Side-chain swaps in a minibinder against a Shimazuella DUF4286 family protein

The target is a DUF4286 family protein from Shimazuella.

Target sequence: MYIITLILELTPETDYKQIIEFYEKKIALPSLKIPAIERINCVQLISTPYNDYDTRPLRNLFYQIQISFTSEEAVEEALQMPETMGLIQRFIIFSKCKFHFFVGHEHTFYKEQPE

Starting binder sequence: SELAEEIRELIDLLAEFLAVSAADDADSEESRERREELAERIREQATRIIERFGPLDYREIAQFLRENFGDEFDDSEIHSIALLIAILLWAFRN

The predicted pose of the binder on its target:
């Protein structure tokens, strides 16, 4: 499954609670109405062992959003749609933080279920 | 420069798209039709930039914005605008 991964990084202007609330209340659920999107997984990043100067940007990562798509073509098609453009634009413009944008391939392993 | 003019046009289209999307009547048929029209113009403008200047990446766009629009936008705005443009050029590259 193809995934867009957004990782959000604090800046001095960042109100991270406000950004997370905005995404979860105003962006995530409307995004699930887009046919190409299968699922959205959000992770609040709360701690890390990175504590030196060379890793400082990594300490400032606070939130991860994973948007799962049905195919690679679905990712490209969705990004060209007005509805997707609007949601991405609103989120990026609203959020006073740095974004790291990746397209990747997901492979999920599940626990074996008892029979 | 020619690239500056094309990038300014794209920025203006994106600003108008955001304004229409944020308006009180965003659920109306008129608003939806306007957003579809603006999206088509955005696609056309992104395609024109790619055809004339090649596939620009985030770093190239951000540097360009600092040099040509640095009096207009602060560092946070430059990041946001450069990222939006980079995503659009990436999406329409084919």
């Amino acid at each position: 499954m193809y995934i867009i991964t957004l990782i959000l990084e604090l800046t001095p202007e960042t109100d991270y609670k406000q950004i997370i609330e905005f995404y979860e209340k105003k962006i995530a659920l409307p995004s699930l109405k887009i046919p190409a999107i299968e699922r959205i997984n959000c992770v609040q990043l709360i701690s890390t062992p990175y504590n030196d100067y060379d890793t400082r940007p990594l300490r400032n990562l606070f939130y991860q959003i994973q948007i799962s798509f049905t195919s690679e073509e679905a990712v490209e098609e969705a990004l060209q749609m007005p509805e997707t453009m609007g949601l991405i634009q609103r989120f990026i413009i609203f959020s006073k933080c740095k974004f790291h944008f990746f397209v990747g391939h997901e492979h999920t392993f599940y626990k074996e279920q008892p029979e | 420069s020619e690239l500056a003019e094309e990038i300014r046009e794209l920025i203006d289209l994106l600003a108008e798209f955001l304004a229409v999307s944020a308006a009180d009547d965003a659920d109306s048929e008129e608003s939806r039709e306007r957003r579809e029209e603006l999206a088509e113009r955005i696609r056309e403008q992104a395609t024109r930039i790619i055809e004339r200047f090649g596939p620009l990446d985030y770093r190239e766009i951000a540097q360009f914005l600092r040099e040509n629009f640095g009096d207009e936008f602060d560092d946070s705005e430059i990041h946001s605008i450069a990222l939006l443009i980079a995503i659009l050029l990436w999406a329409f590259r084919n």

All structures and binding outcomes here are computer predictions, not measurements.

Design 1 makes the swaps L14F+L18F in the starting binder, and predicted affinity falls. Both sit on helix 1. Position 14 keeps its backbone hydrogen bond to target Gln89. Leu18 lies against target Gln89, Arg90 and Ile93, whereas Phe18 misses Arg90. The rigid rings may fit less well than leucine, even though binder Ile42 gains contact with target Met85.

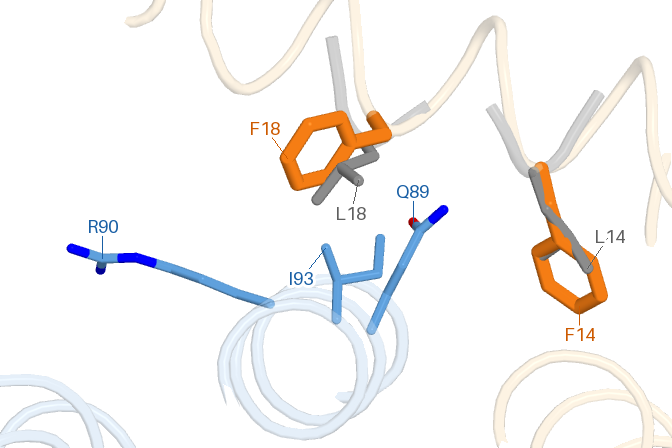
L14F+L18F near target Gln89, Arg90 and Ile93, with old side chains gray, new ones orange and target residues blue. Here and below, any dashes link polar atoms that lie close in one sampled model; a bond that most other predictions lack is treated as absent in the text.

Design 2, L14F+L18F+R35K+E36A, also lowers predicted affinity relative to the start. The phenylalanines behave as before, and on helix 2, Lys35 and Ala36 give up their predecessors' faint contact with target Pro82. The starting binder remains the best design so far.

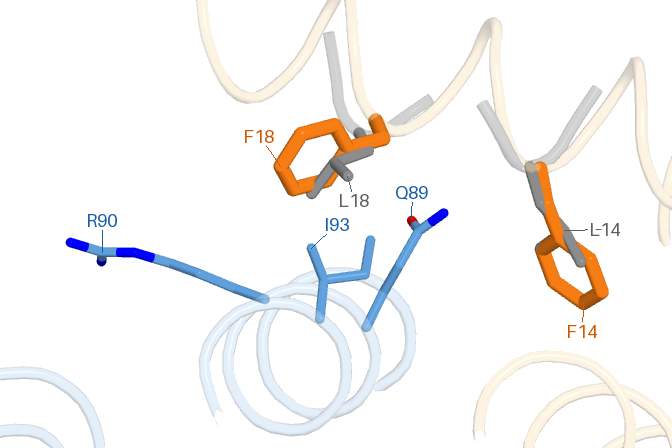
L14F+L18F in design 2, beside target Gln89, Arg90 and Ile93.

With F17Q+I87K in design 3, predicted affinity falls sharply. Phe17 had covered target Pro82, Met85 and Gly86, and Ile87 on helix 4 had met target Leu79 and Phe101. The altered binder cannot be placed reliably, so its contacts are unknown. Polar groups plausibly suit these nonpolar patches poorly, but neither swap can be blamed alone.

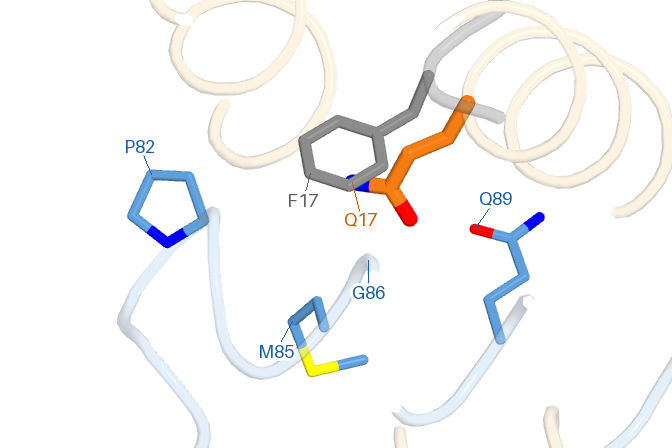
F17Q with target Pro82, Met85, Gly86 and Gln89.

Design 4 tries R35M+N94H, and predicted affinity rises. Arg35 only grazed target Pro82, and Met35 has no lasting contact. At the binder's C terminus, His94 brushes target Glu76 much as Asn94 did. The contacts do not explain the gain. Both swaps carry forward in the best design so far.

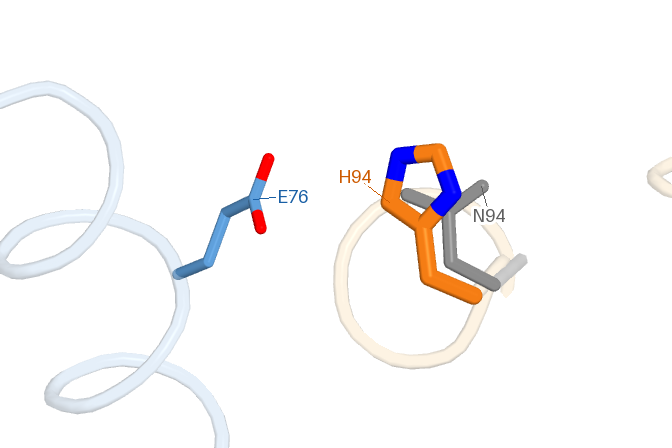
N94H beside target Glu76.

Design 5 adds I78V+W90Y on helix 4, which raises predicted affinity again. Position 78 makes no stable target contact with either residue. Trp90 spanned target Val75, Glu76, Leu79 and Val103, while Tyr90 keeps just Leu79 and Val103. The smaller aromatic ring seems sufficient, though the gain could come from either swap. This becomes the best design so far.

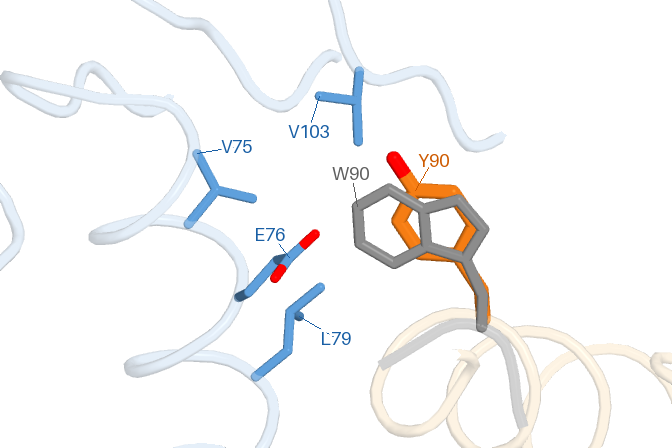
W90Y among target Val75, Glu76, Leu79 and Val103.

Y90D+H94N, in design 6, brings a large fall in predicted affinity. Asp90 loses the tyrosine's contact with target Leu79 and scarcely reaches Val103, and a short, charged side chain is probably a poor partner for both. His94, which hydrogen bonds to target Glu76 in design 5, gives way to an asparagine that only skims Glu72 and Glu76. Neither swap is kept.

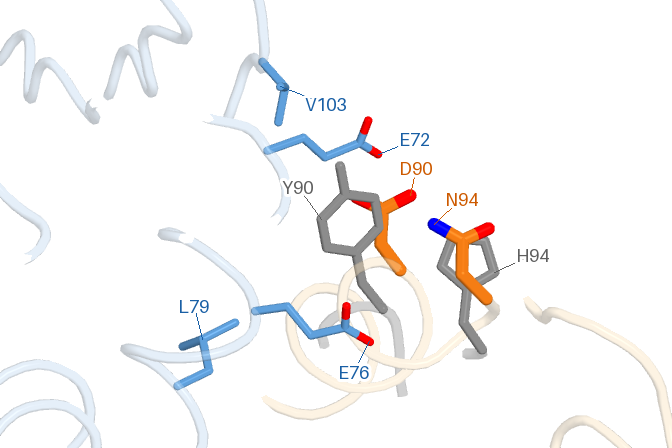
Y90D+H94N with target Glu72, Glu76, Leu79 and Val103.

Design 7 carries L18R+R93K, and predicted affinity falls steeply. Arg18 hydrogen bonds to target Gln89 and still meets Ile93, but loses leucine's contact with target Arg90, perhaps because the positive charges repel. Binder Leu14 loses its backbone hydrogen bond to Gln89, and Lys93 lacks the arginine's light contact with target Glu72 and Glu76.

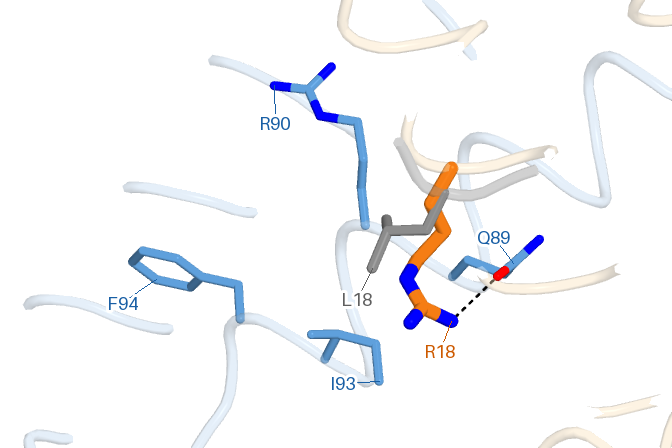
L18R near target Gln89, Arg90, Ile93 and Phe94.

For design 8, L18T+Y90M, predicted affinity is far below that of design 5. Thr18 hydrogen bonds to target Gln89 but gives up leucine's packing, and the backbone bond from binder Leu14 again disappears. Met90 touches target Phe101 and Val103, where tyrosine touched Leu79 and Val103. The new hydrogen bond apparently cannot offset these changes.

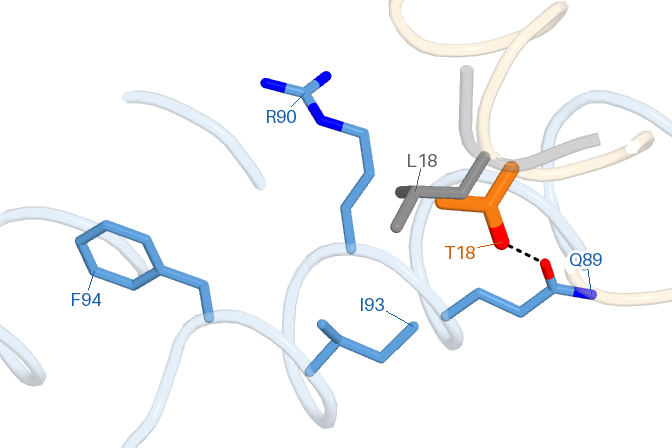
L18T near target Gln89, Arg90, Ile93 and Phe94.

Design 9 applies F17L+A39M+S76Q+S80D to design 5, and predicted affinity rises. On helix 2, Ala39 reached only target Pro82, while the long, flexible Met39 lies along Gln80, Met81, Pro82 and Met85. Leu17 keeps target Met85 but gives up the phenylalanine's contacts with Pro82 and Gly86.

On helix 4, both serines had only marginal contacts. Gln76 now rests against target Lys96 and hydrogen bonds to the Cys97 backbone, and Asp80 sits against target Ile92. Longer side chains bridging gaps may explain the gain, though no swap is isolated. All four join the best design so far.

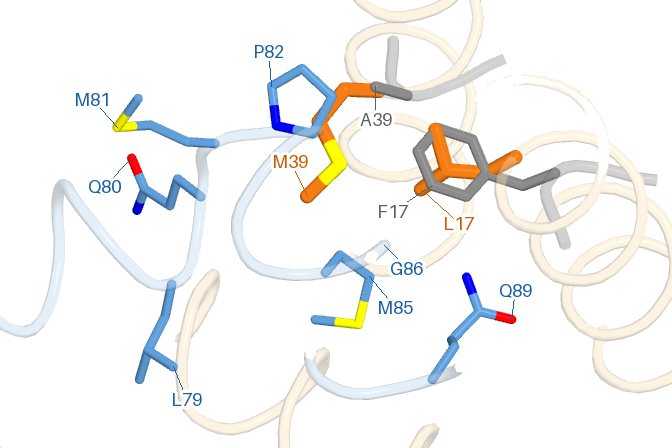
F17L+A39M with target Gln80, Met81, Pro82, Met85 and Gly86.

Design 10 introduces L18P+Q76F, and predicted affinity falls a long way. Pro18 keeps target Gln89 but loses Arg90, and proline, having no backbone NH, may disturb helix 1. Phe76 touches target Glu13 and Lys96, but its ring cannot supply glutamine's hydrogen bond to Cys97.

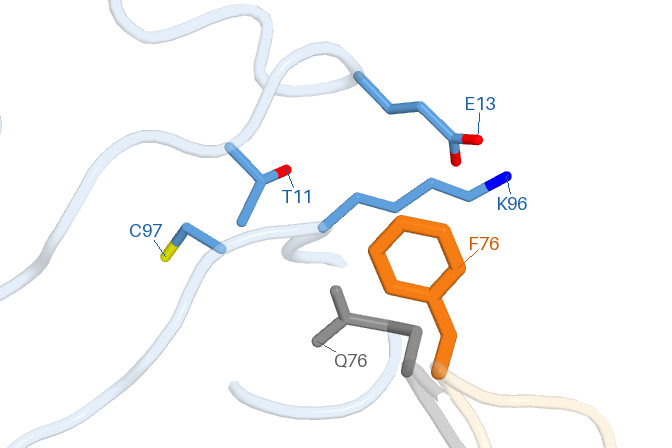
Q76F beside target Thr11, Glu13, Lys96 and Cys97.

M39K+I87K gives design 11 a much lower predicted affinity. Met39 had lined the target's surface around Pro82, and Ile87 had rested on target Phe101. No dependable bound arrangement emerges with the lysines. The cost of burying charge against largely nonpolar surface is a likely cause.

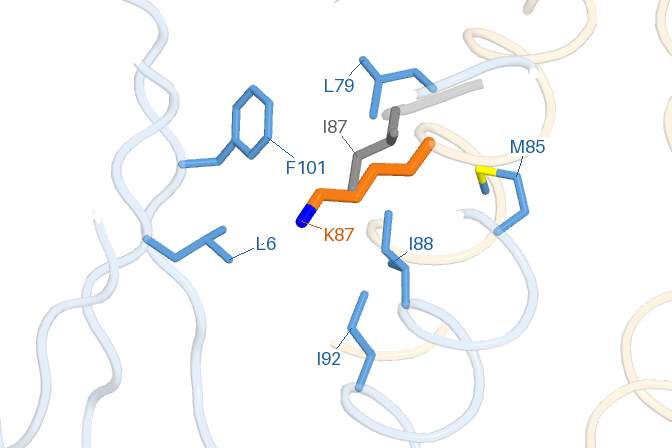
I87K with target Leu6, Leu79, Met85, Ile88, Ile92 and Phe101.

In design 12, R43K+E60Q leaves predicted affinity essentially unchanged. Lys43 on helix 2 loses arginine's hydrogen bond to target Gln80, and position 60 on helix 3 has no regular target contact before or after. That bond therefore seems to contribute little. Design 9 stays the best design so far.

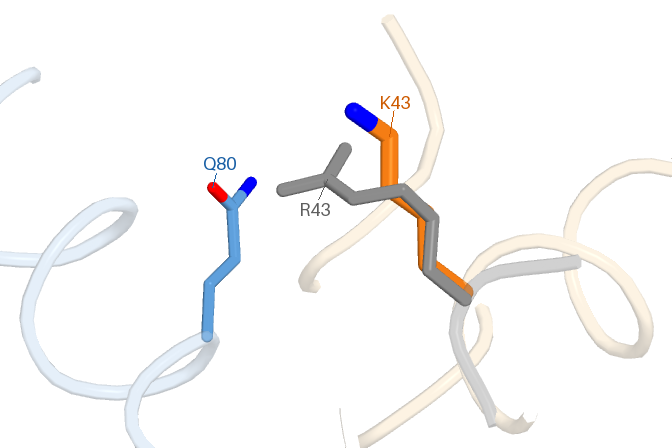
R43K beside target Gln80.

Design 13 makes L18A+Y90E, and predicted affinity falls heavily. Ala18 reaches target Gln89 but not Arg90, and binder Leu14 loses its backbone hydrogen bond. Glu90 holds neither of tyrosine's partners, target Leu79 and Val103. As in design 6, an acid looks ill suited there, although a second swap again clouds the cause.

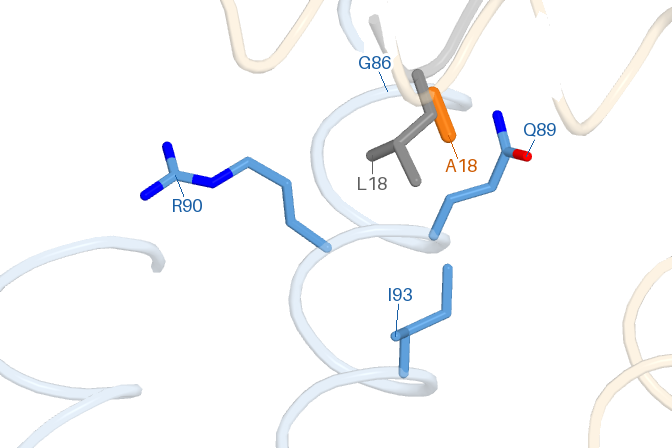
L18A near target Gly86, Gln89, Arg90 and Ile93.

Design 14 combines L17Q+L18Y+H79Y+A91L, with a large drop in predicted affinity. Helix 1 gains contacts: Gln17 hydrogen bonds to target Gln89, and Tyr18 adds target Ile93. On helix 4, Tyr79 keeps histidine's hydrogen bond to the target's Phe99 backbone but no longer nestles against Lys98 and Phe99. Leu91 still touches target Leu79 but loses the backbone hydrogen bond to Gln80. The added bulk may keep the helix from seating closely.

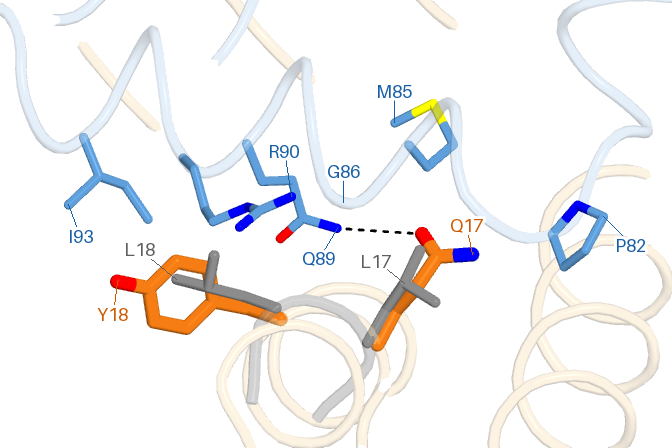
L17Q+L18Y with target Met85, Gln89, Arg90 and Ile93.

With S21N+M39A+I87V+F92L, design 15 falls far in predicted affinity. Ala39 retains target Pro82 and Met85 but loses Gln80 and Met81. Asn21 stays marginal, Val87 touches target Leu79 as well as Phe101, and Leu92 keeps target Gln80. Shrinking three hydrophobic side chains together probably loosens the fit, and binder Leu18, Leu88 and Tyr90 lose contacts too.

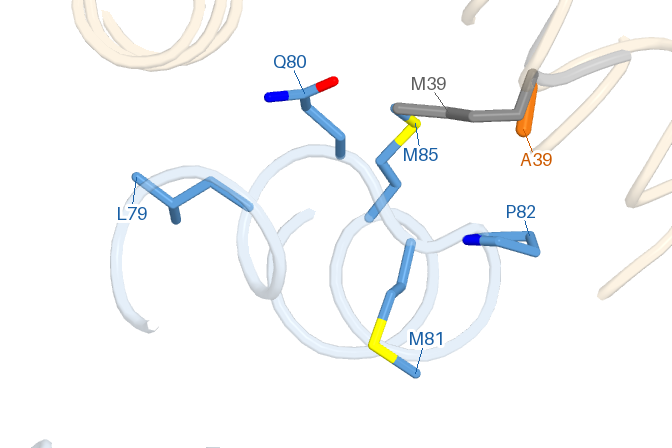
M39A with target Leu79, Gln80, Met81, Pro82 and Met85.

Design 16, M35R+I87E, sends predicted affinity sharply down. Met35 rests on target Pro82 in design 9, and Arg35 only grazes Pro82 and Glu83. Glu87 loses target Phe101 and hardly reaches Leu79 and Ile88. Since Arg35 merely restores the starting residue, the charge among hydrophobic neighbors at position 87 is the likelier cause.

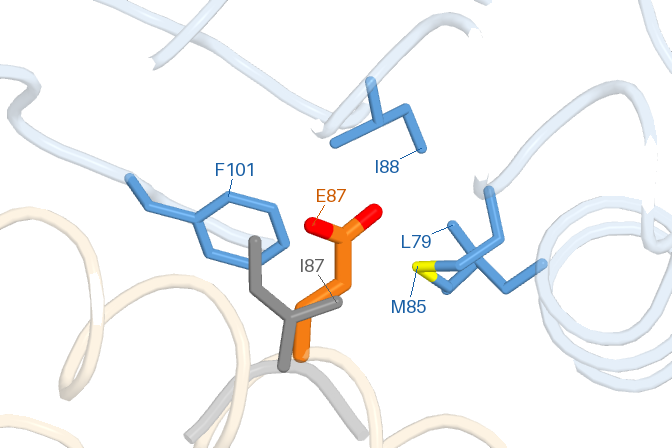
I87E among target Leu79, Met85, Ile88 and Phe101.

Design 17 has L18M+E36K+H79F+L84T, and predicted affinity falls. Met18 trades target Arg90 for Ile93. Lys36 removes a like-charge pairing with target Glu83 but loosens contact with Pro82. Phe79, lacking histidine's ring nitrogens, loses both the hydrogen bond to target Phe99 and the packing there, while the shorter Thr84 keeps target Gln89 but loses Ile92. Binder Gln76 also loses its bond to target Cys97, suggesting that this part of helix 4 is less well anchored.

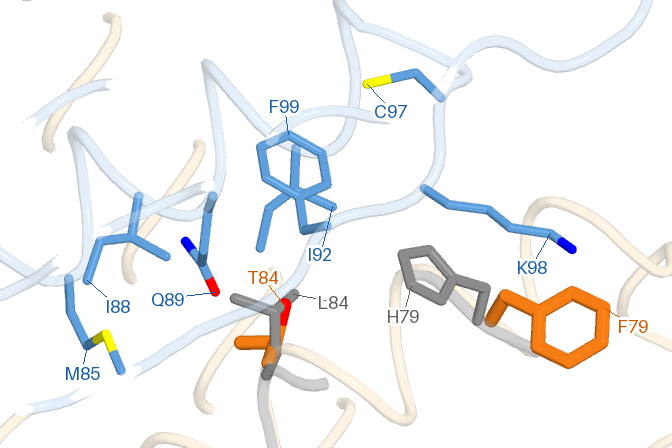
H79F+L84T with target Gln89, Ile92, Cys97, Lys98 and Phe99.

L84N+I87A, in design 18, lowers predicted affinity greatly. Asn84 exchanges leucine's packing against target Gln89 and Ile92 for a hydrogen bond to Gln89. Ala87 falls short of target Phe101 and only brushes Leu79. The middle of helix 4 appears to need more nonpolar bulk than this pair offers.

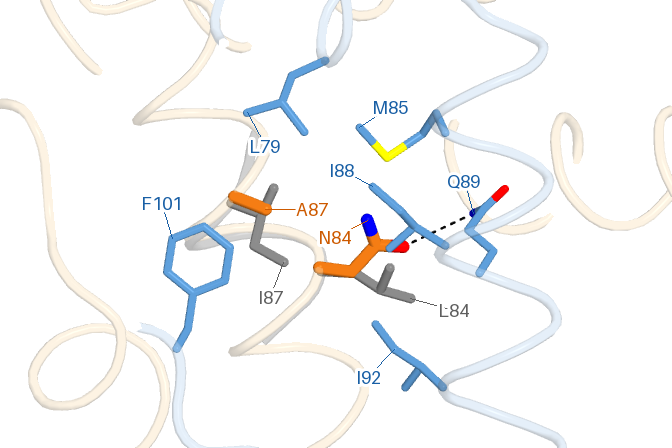
L84N+I87A with target Leu79, Gln89, Ile92 and Phe101.

Design 19 makes E36D+I87T, and predicted affinity falls. The shorter Asp36 keeps only a trace of contact with target Pro82. Thr87 loses target Phe101 and lightly touches Met85 and Ile88. Threonine branches like isoleucine, but its smaller size and hydroxyl probably suit this hydrophobic site less well.

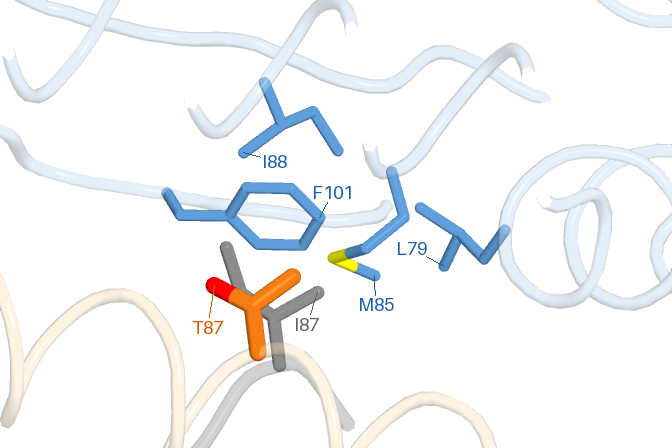
I87T among target Leu79, Met85, Ile88 and Phe101.

The best design overall is design 9, which carries F17L+R35M+A39M+S76Q+I78V+S80D+W90Y+N94H. Its interface is modeled with confidence, and its predicted affinity is far above that of the start.

Final binder sequence: SELAEEIRELIDLLAELLAVSAADDADSEESRERMEELMERIREQATRIIERFGPLDYREIAQFLRENFGDEFDDQEVHDIALLIAILLYAFRH

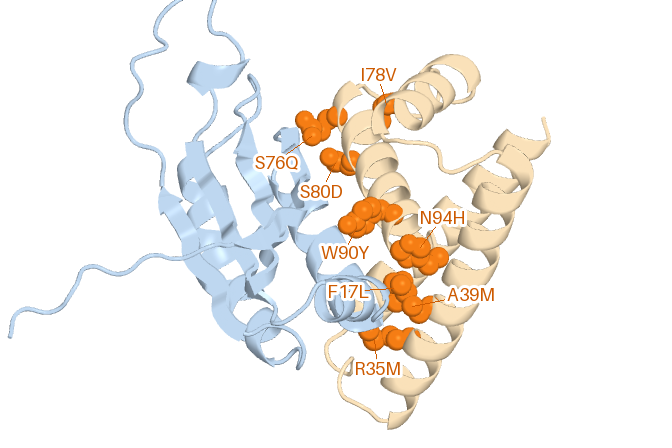
The final complex, with the target pale blue, the binder pale orange and side chains that differ from the start as orange spheres.

Against this target, the predictions favor a mostly hydrophobic face supported by hydrogen bonds involving backbone atoms, though each position's preference is inferred from grouped swaps. On binder helix 4, they favor aliphatic Leu84 against target Gln89 and Ile92, Ile87 against target Phe101, and aromatic Tyr90 over target Leu79 and Val103. Binder Leu83 and Leu88, never varied, extend that face. Binder Gln76 and His79 supply polar groups for the target backbone at Cys97 and Phe99, and small Ala91 keeps a backbone bond to target Gln80. On the other helices, the predictions favor a long nonpolar side chain such as Met39 beside target Pro82, and leucines at 14, 17 and 18 along target Met85, Gln89 and Arg90.

The predictions disfavor designs with charge at binder positions 39, 87 or 90, small or polar residues at 84 and 87, or larger aromatic rings in place of Gln76 and His79. Every design that replaces Leu18 or Ile87 has lower predicted affinity, as does every design in which a swapped side chain gains a hydrogen bond to target Gln89.